How can a small helical protein cover a greasy patch while accommodating both positive and negative charges at its rim? This site on a peroxiredoxin from Pseudomonadota poses that problem to a 70-residue minibinder. All structures and binding changes here come from computational predictions, not measurements.

Target sequence: MNKKKLLIIMSNSDPAKPDGCYAPLFQATVAAALSHDVEVVFTGVSGQLAIAGTAENVEINLESHRTIYDIIKEAHSAGVTFKACNTSLEMAGKELIVELEEKVGAAYVIGEAMDENTLTFTY

Starting binder: SEHLRQLLALILRMAREGDDEKVERLWKVLQDFMRDYGDEVLEELRGSPEYKEARRAVARVMRRRAARAS

Predicted structure:
């Protein structure tokens, strides 16, 4: 039986309120560990997570210094694919996290979301 | 710590299904996310029968993996 794609669209997960960033990344990591094809797209306010340094400066537990970027790295190590939708990013000069496979547009995101083998969660 | 308890249940389900690869991968995920919780929550989790059972299941998976690699 063919694997389905899990598409996780992070659009309202604001790095300033890190609780909202945690759940989609946790779910993506678990789904990848279950051998599903998992893709996370950063868009909207969550597009900030694609910019180098942003997630790295968002700590979850002050004592552990564990950050949202640590969680992104762990998800990527588990097999999660990361992409960013460019509507929330400036095109000029900003360094992006190395875990991004590519930048995509809204047409790509809709095309993937409407595929019959794609399950989509939006955050 | 609802996430951690549900992850333990998933690990045990994969162990009952004999899916060694998923058991190992999910155990790593559990260890990673346990770092987001404080000592009181972690002490309770580590003392639970479910955690101990999952740890034993992972140990069996690792022994089988080591035997195949040698």
């Amino acid at each position: 039986m063919n694997k389905k794609k899990l598409l996780i669209i992070m659009s309202n997960s604001d790095p300033a309120k890190p609780d909202g960033c945690y759940a989609p990344l946790f779910q993506a990591t678990v789904a990848a560990a279950l051998s599903h094809d998992v893709e996370v797209v950063f868009t909207g306010v969550s597009g900030q997570l694609a910019i180098a340094g942003t997630a790295e400066n968002v700590e979850i537990n002050l004592e552990s210094h564990r950050t949202i970027y640590d969680i992104i790295k762990e998800a990527h190590s588990a097999g999660v694919t990361f992409k960013a939708c460019n509507t929330s990013l400036e095109m000029a000069g900003k360094e992006l996290i190395v875990e991004l496979e590519e930048k995509v547009g809204a047409a790509y995101v809709i095309g993937e979301a409407m595929d019959e083998n794609t399950l989509t969660f939006t955050y | 710590s609802e996430h951690l308890r549900q992850l333990l249940a998933l690990i045990l389900r994969m162990a009952r299904e004999g899916d060694d690869e998923k058991v190992e991968r999910l155990w790593k995920v559990l260890q990673d996310f346990m770092r987001d919780y404080g000592d009181e929550v972690l002490e309770e989790l580590r003392g639970s029968p479910e955690y101990k059972e999952a740890r034993r299941a992972v140990a069996r998976v690792m022994r089988r993996r080591a035997a195949r690699a040698s």

The target's Tyr22, Phe26, Ala33 and Leu34 offer nonpolar surface, bordered by its Arg66 and Glu74. The binder approaches with its first two helices. Each variant changes the incumbent, meaning the best binder so far, and is compared with it.

## Variant 1

What's the predicted binding verdict on p.Asp32Val + p.Arg35Pro? In binder helix 2, Asp32 makes a backbone hydrogen bond with target Arg66 and lies against target Glu74, while Arg35 touches the former and salt-bridges the latter.

No real change is predicted, so the incumbent stays. Val32 keeps both contacts, and Pro35 makes a backbone hydrogen bond with target Asn61. Removing two like-charge pairings may offset the lost bridge.

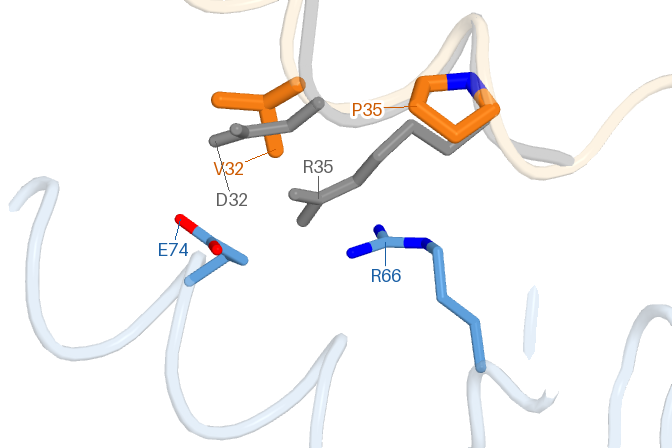
Changes p.Asp32Val + p.Arg35Pro near target Arg66 and Glu74, with old side chains gray, new ones orange and target residues blue. Throughout, dashed lines are the polar contacts of just the one model drawn; the discussion ignores those that don't recur across predictions.

## Variant 2

Would p.Arg25Asn + p.Leu26Ala be expected to bind better or worse than the incumbent? Both original helix 2 residues touch target Ala33, and Arg25 hydrogen-bonds to the target's Ser35 and Ala32 backbone.

Worse, by prediction, with no dependable binding geometry. The shorter side chains may fail to reach the target, though neither is tested alone.

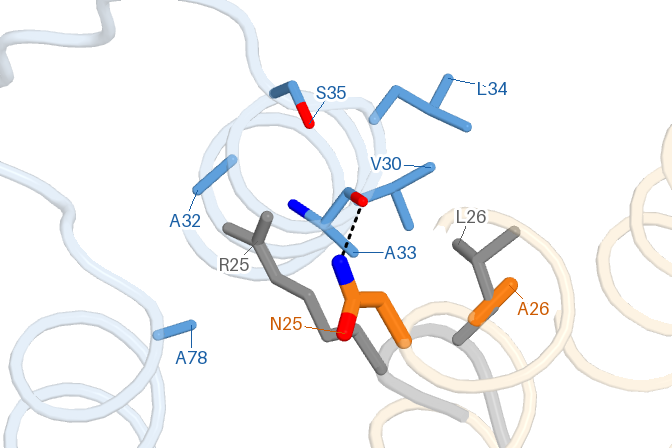
Changes p.Arg25Asn + p.Leu26Ala near target Ala32, Ala33 and Ser35.

## Variant 3

Suppose p.His3Asn + p.Lys22Leu + p.Tyr37Phe are introduced: what happens to modelled binding? His3, in helix 1, meets target Phe26; Lys22, in helix 2, meets target Leu34; loop residue Tyr37 grazes target Tyr22 and Asn61.

It is expected to weaken. The complex is too uncertain to assign blame among the three.

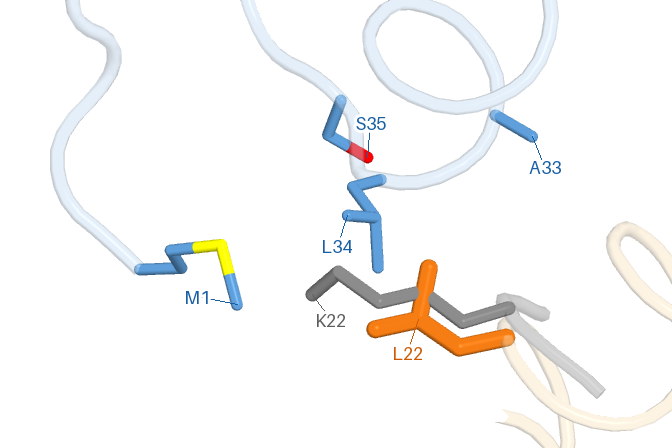
Change p.Lys22Leu beside target Leu34.

## Variant 4

Is p.Leu7Arg + p.Tyr37Leu expected to improve binding, or to be a liability? Leu7, in helix 1, rests on target Phe26, while Tyr37 skims target Tyr22 and Asn61.

It is a large predicted liability, and the binder cannot be placed reliably. Burying a charge in the greasy patch could explain this, although losing Tyr37 may contribute.

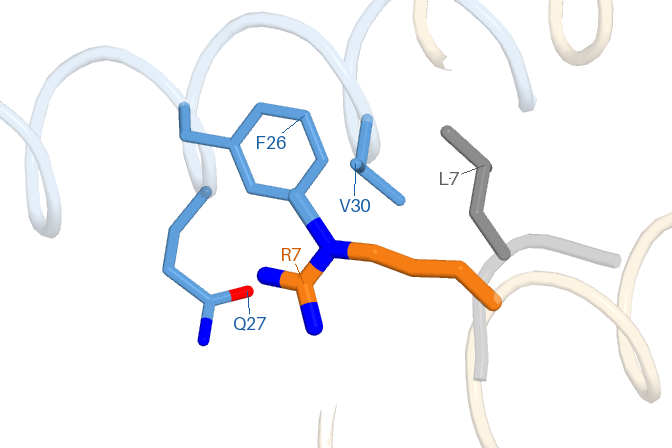
Change p.Leu7Arg near target Phe26 and Val30.

## Variant 5

What's the verdict on p.Lys22Leu + p.Arg35Gly? Lys22 leans on target Leu34, and Arg35 contacts target Arg66 and Glu74.

Unfavorable: predicted binding is weaker, and the arrangement is unclear. Since position 35 has tolerated even proline, suspicion falls on losing Lys22.

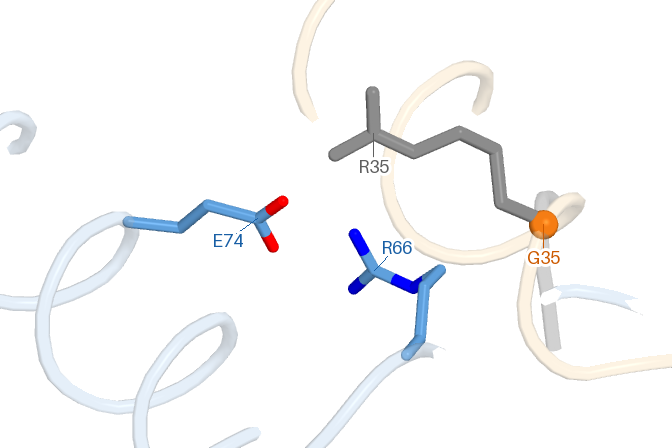
Change p.Arg35Gly near target Arg66 and Glu74.

## Variant 6

Would p.Lys22Tyr + p.Arg25Tyr + p.Asp32Lys be predicted to bind better or worse? Lys22 touches target Leu34, Arg25 bonds to target Ala32 and Ser35, and Asp32 meets target Arg66 and Glu74.

Worse, as modelled, with no trustworthy contacts. Any attraction between Lys32 and target Glu74 may be outweighed by losing two basic side chains.

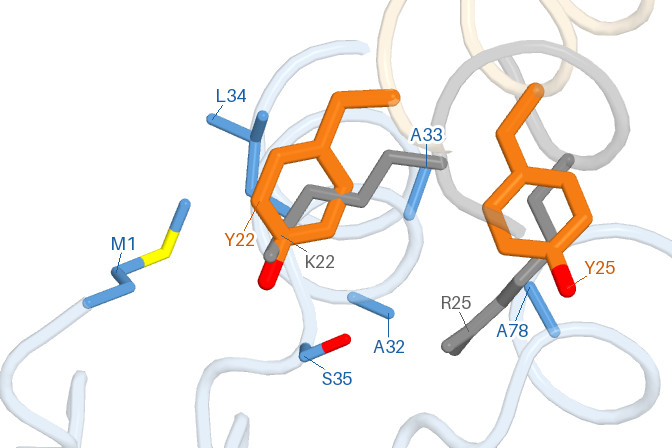
Changes p.Lys22Tyr + p.Arg25Tyr near target Ala33, Leu34 and Ser35.

## Variant 7

Suppose p.Lys22Arg alone replaces the lysine lying against target Leu34. What happens?

Little change is predicted, and the incumbent stays. Arg22 keeps the packing and adds a hydrogen bond to that leucine's backbone. Either long, positive side chain seems adequate.

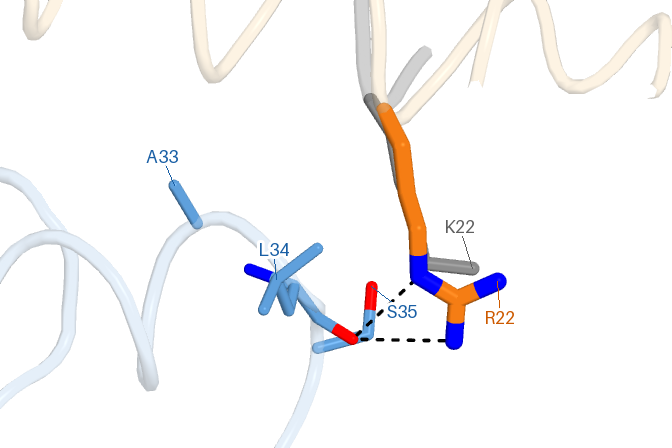
Change p.Lys22Arg beside target Leu34.

## Variant 8

Does p.Arg35Leu help or hinder? Arg35 salt-bridges target Glu74 while pressing against the similarly charged target Arg66.

Neither; it is computed to be neutral. Leu35 still touches target Arg66 and makes a backbone hydrogen bond with target Ser64. The salt bridge appears dispensable.

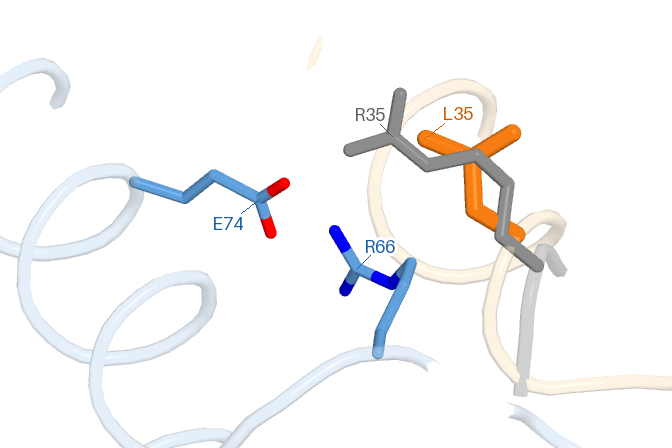
Change p.Arg35Leu near target Arg66 and Glu74.

## Variant 9

What's the verdict on p.Lys22Met, at the lysine touching target Leu34?

Unfavorable: modelled binding weakens, with no reliable placement. Methionine is long and flexible like lysine but uncharged. Given that arginine is tolerated, positive charge probably matters, although the contacts reveal no acidic partner.

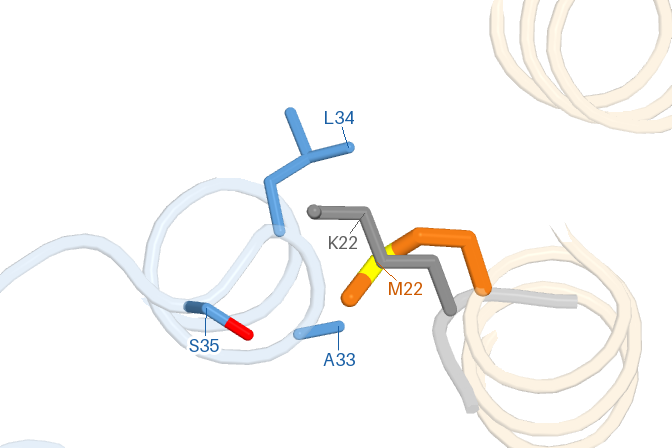
Change p.Lys22Met beside target Leu34.

## Variant 10

Would p.His3Tyr be expected to bind better or worse? His3 sits against target Phe26.

Far better, by prediction, making this the new incumbent. Tyr3 covers both Tyr22 and Phe26 of the target, so its larger ring probably fits this aromatic patch more fully.

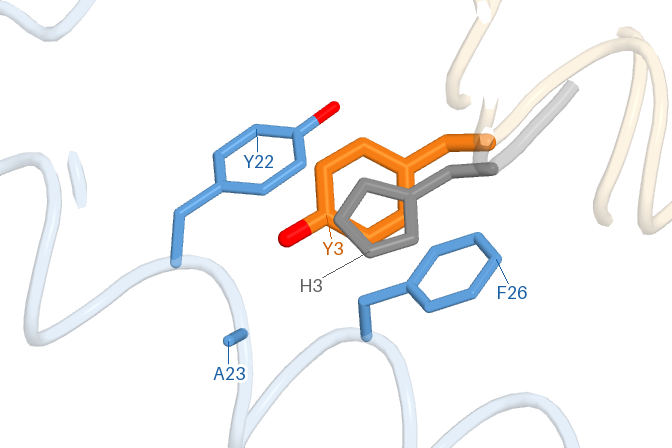
Change p.His3Tyr near target Tyr22 and Phe26.

## Variant 11

Suppose p.Tyr3Arg + p.Asp32Asn are introduced: what follows? Tyr3 spans target Tyr22 and Phe26, and Asp32 lies against the negative target Glu74.

Binding is expected to improve, and both changes carry forward. Arg3 retains both aromatic contacts. Asn32 still touches target Glu74 and makes a backbone hydrogen bond with target Arg66, which loses its packing with binder Asp36. Relieved charge repulsion or arginine's attraction to aromatic rings could explain the gain.

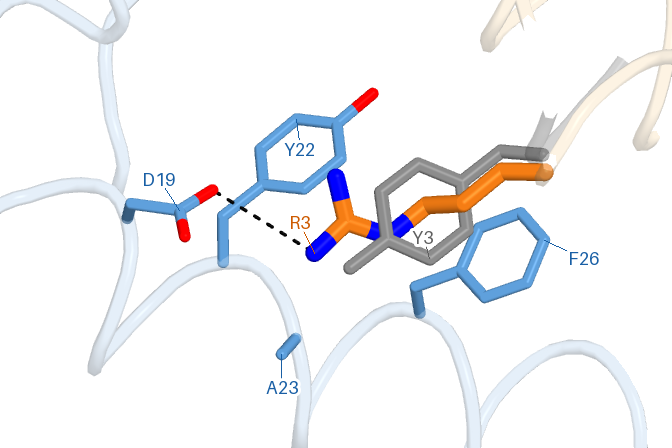
Change p.Tyr3Arg near target Asp19, Tyr22 and Phe26.

## Variant 12

Is p.Arg3Ile + p.Arg25Phe + p.Tyr37Phe an improvement or a liability? Arg3 covers the target's aromatic pair, Arg25 hydrogen-bonds to target Ala33 and Ser35, and Tyr37 brushes target Tyr22 and Glu63.

It is a severe predicted liability, leaving the geometry unresolved. Phenylalanine cannot supply Arg25's side-chain hydrogen bonds, one plausible cause among several.

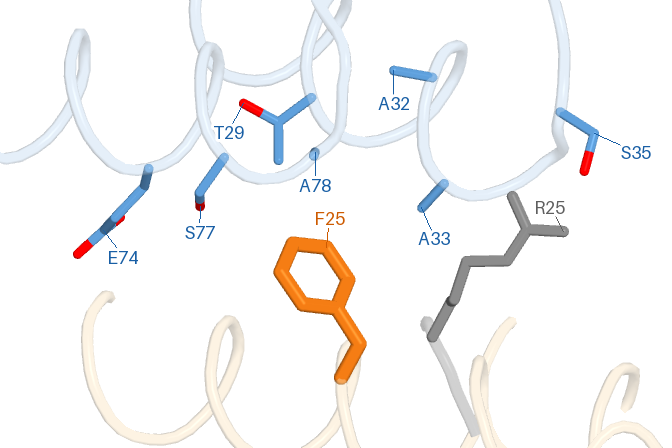
Change p.Arg25Phe near target Ala33 and Ser35.

## Variant 13

What's the verdict on p.Val29Ala + p.Arg35Lys + p.Val61Ala? Val29, in helix 2, touches target Thr29; Arg35 meets target Arg66 and Glu74; Val61, in helix 4, has no consistent target partner.

Favorable: predicted binding strengthens, and all three enter the incumbent. Ala29 only grazes target Thr29, and Lys35 stays against target Arg66 but lacks the salt bridge. Binder Leu26 and Asp36 gain packing against target Leu34 and Arg66 respectively, while binder Phe33 leaves target Ile71. Perhaps helix 2 settles differently, but no single change earns the credit.

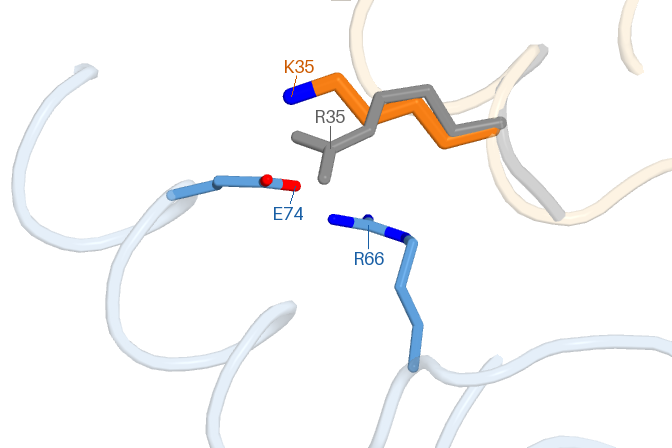
Change p.Arg35Lys near target Arg66 and Glu74.

## Variant 14

Would p.Arg65Ile be expected to bind better or worse? Arg65, in helix 4, makes no lasting target contact.

Neither; the prediction is about the same, probably because Ile65 also lies outside the interface. Binder Arg25 shifts a hydrogen bond from target Ala32 to Ala33, and binder Leu26 leaves target Leu34. The incumbent stays.

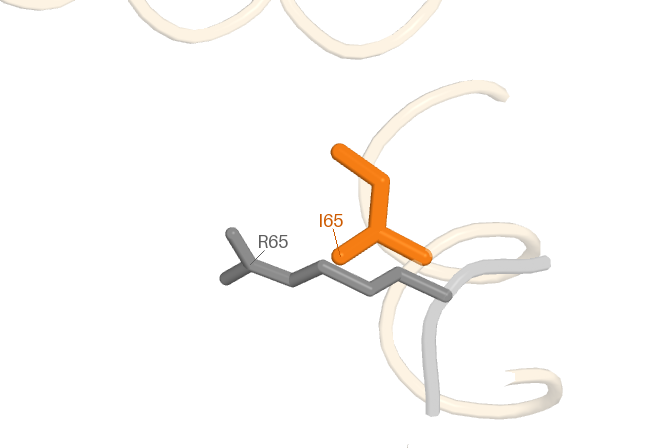
Change p.Arg65Ile, with no target residue nearby.

## Variant 15

Suppose p.Leu7Val + p.Asp39Ser + p.Met62Ala are introduced: what happens? Leu7 now only skims target Phe26 and Val30; Asp39 (helix 3) and Met62 (helix 4) lack regular target contacts.

Little change is expected, and none is kept. Val7 rests on target Phe26, and Ser39 brushes target Glu63. Binder Phe33 trades target Tyr22 for Val30, while binder Leu10 and Asp36 lose packing. Gains and losses may cancel.

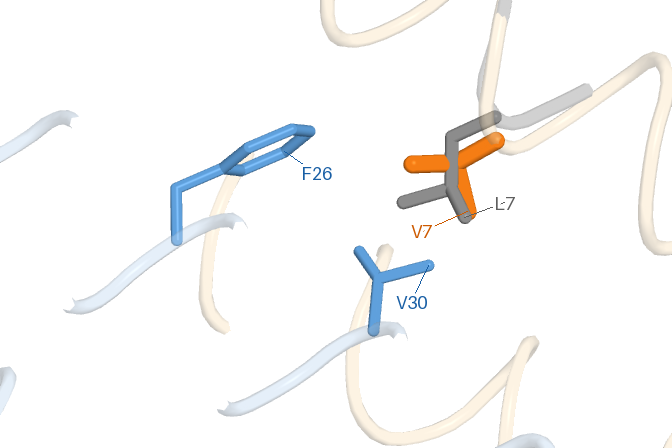
Change p.Leu7Val near target Phe26 and Val30.

## Variant 16

Does p.Ala29Tyr + p.Asn32His + p.Lys35Asn help or hinder? Ala29 grazes target Thr29, Asn32 meets target Arg66 and Glu74, and Lys35 touches that same arginine.

It hinders predicted binding greatly. Yet Tyr29 reaches target Thr29, Ala33, Glu74 and Ala78, and His32 adds a hydrogen bond to that glutamate. Asn35 scarcely reaches the target, and binder Leu26 and Asp36 lose their recently gained packing. Tyrosine may wedge helix 2 away despite making more contacts itself.

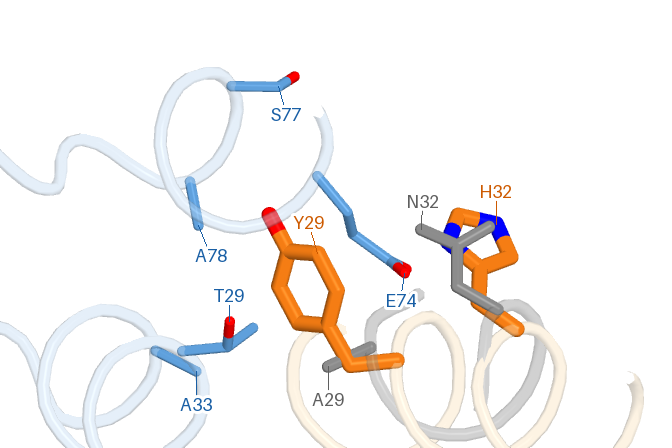
Changes p.Ala29Tyr + p.Asn32His near target Thr29, Ala33 and Glu74.

## Variant 17

What's the verdict on p.Met14Lys + p.Glu50Pro? Met14, in helix 1, touches target Leu34; Glu50, in helix 4, has no stable target contact.

Indifferent: computed binding hardly moves. Lys14 preserves the contact, probably through its hydrocarbon stem, and Pro50 stays off the interface.

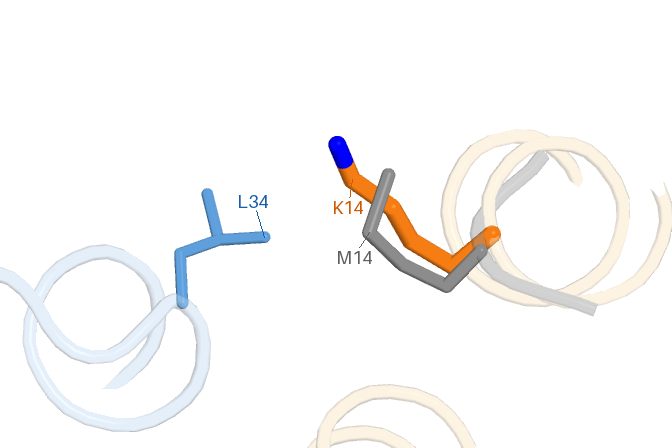
Change p.Met14Lys beside target Leu34.

## Variant 18

Would p.Leu8Val + p.Gly38Pro + p.Arg65Ile be predicted to bind better or worse? Loop residue Gly38 brushes target Glu63, while Leu8 (helix 1) and Arg65 lack persistent target contacts.

About the same, as modelled, presumably because these positions are peripheral. None of the replacements holds a target contact, and binder Arg25 again switches from target Ala32 to Ala33.

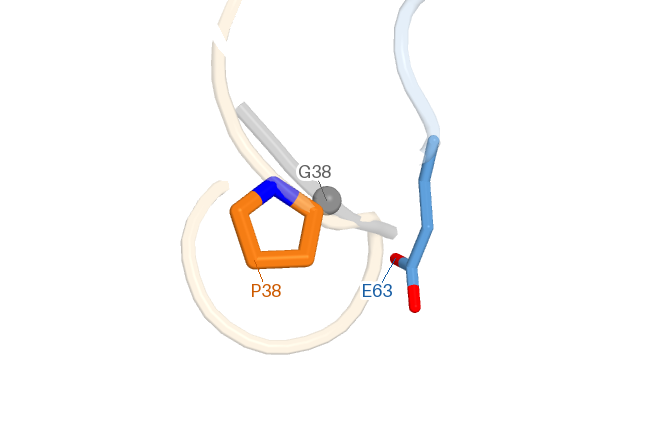
Change p.Gly38Pro near target Glu63.

## Variant 19

Suppose p.Gln6Asp + p.Glu53Gln replace residues in helices 1 and 4 that have no regular target partner. What happens?

Little change is predicted, likely because neither replacement engages the target. The incumbent stays.

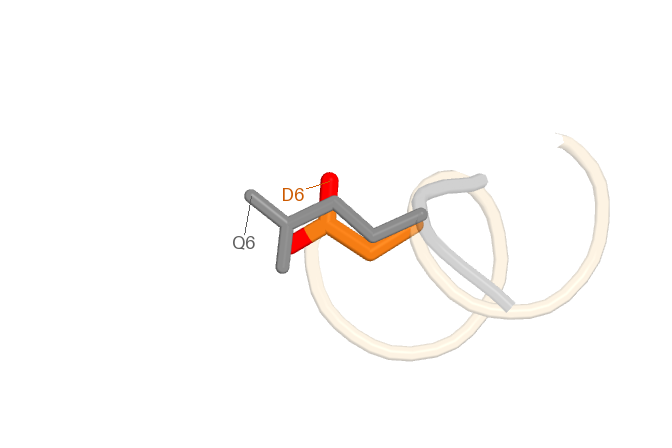
Change p.Gln6Asp, with no target residue nearby.

## What this target wants

The best design is variant 13, predicted to bind far better than the start. It carries p.His3Arg + p.Val29Ala + p.Asp32Asn + p.Arg35Lys + p.Val61Ala, and its interface is modelled with confidence.

Final binder: SERLRQLLALILRMAREGDDEKVERLWKALQNFMKDYGDEVLEELRGSPEYKEARRAVARAMRRRAARAS

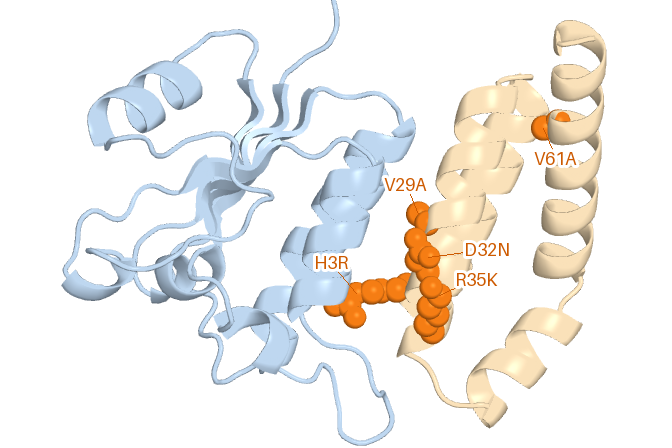
The final complex, with the target pale blue, the binder pale orange and side chains that differ from the start as orange spheres.

The predictions favor a side chain at binder position 3, tyrosine or arginine, that spans target Tyr22 and Phe26, and lysine or arginine at position 22 beside target Leu34. Evidence from combined changes also favors hydrogen-bonding Arg25, a small residue at 29, a nonpolar one at 7, and uncharged Asn32 beside target Glu74. Binder position 35 is permissive, and the tested peripheral positions seem to matter little.

Binder Leu10, Met14, Leu26 and Phe33 cover the greasy patch, while binder Asp36 hydrogen-bonds to target Tyr22 and salt-bridges target Arg66. Positions 10, 33 and 36 are never varied, so their importance rests on modelled contacts alone.

The predictions argue against removing the charge at binder position 22 and, less directly, against replacing Arg25, placing charge at 7, or crowding 29 with a bulky ring.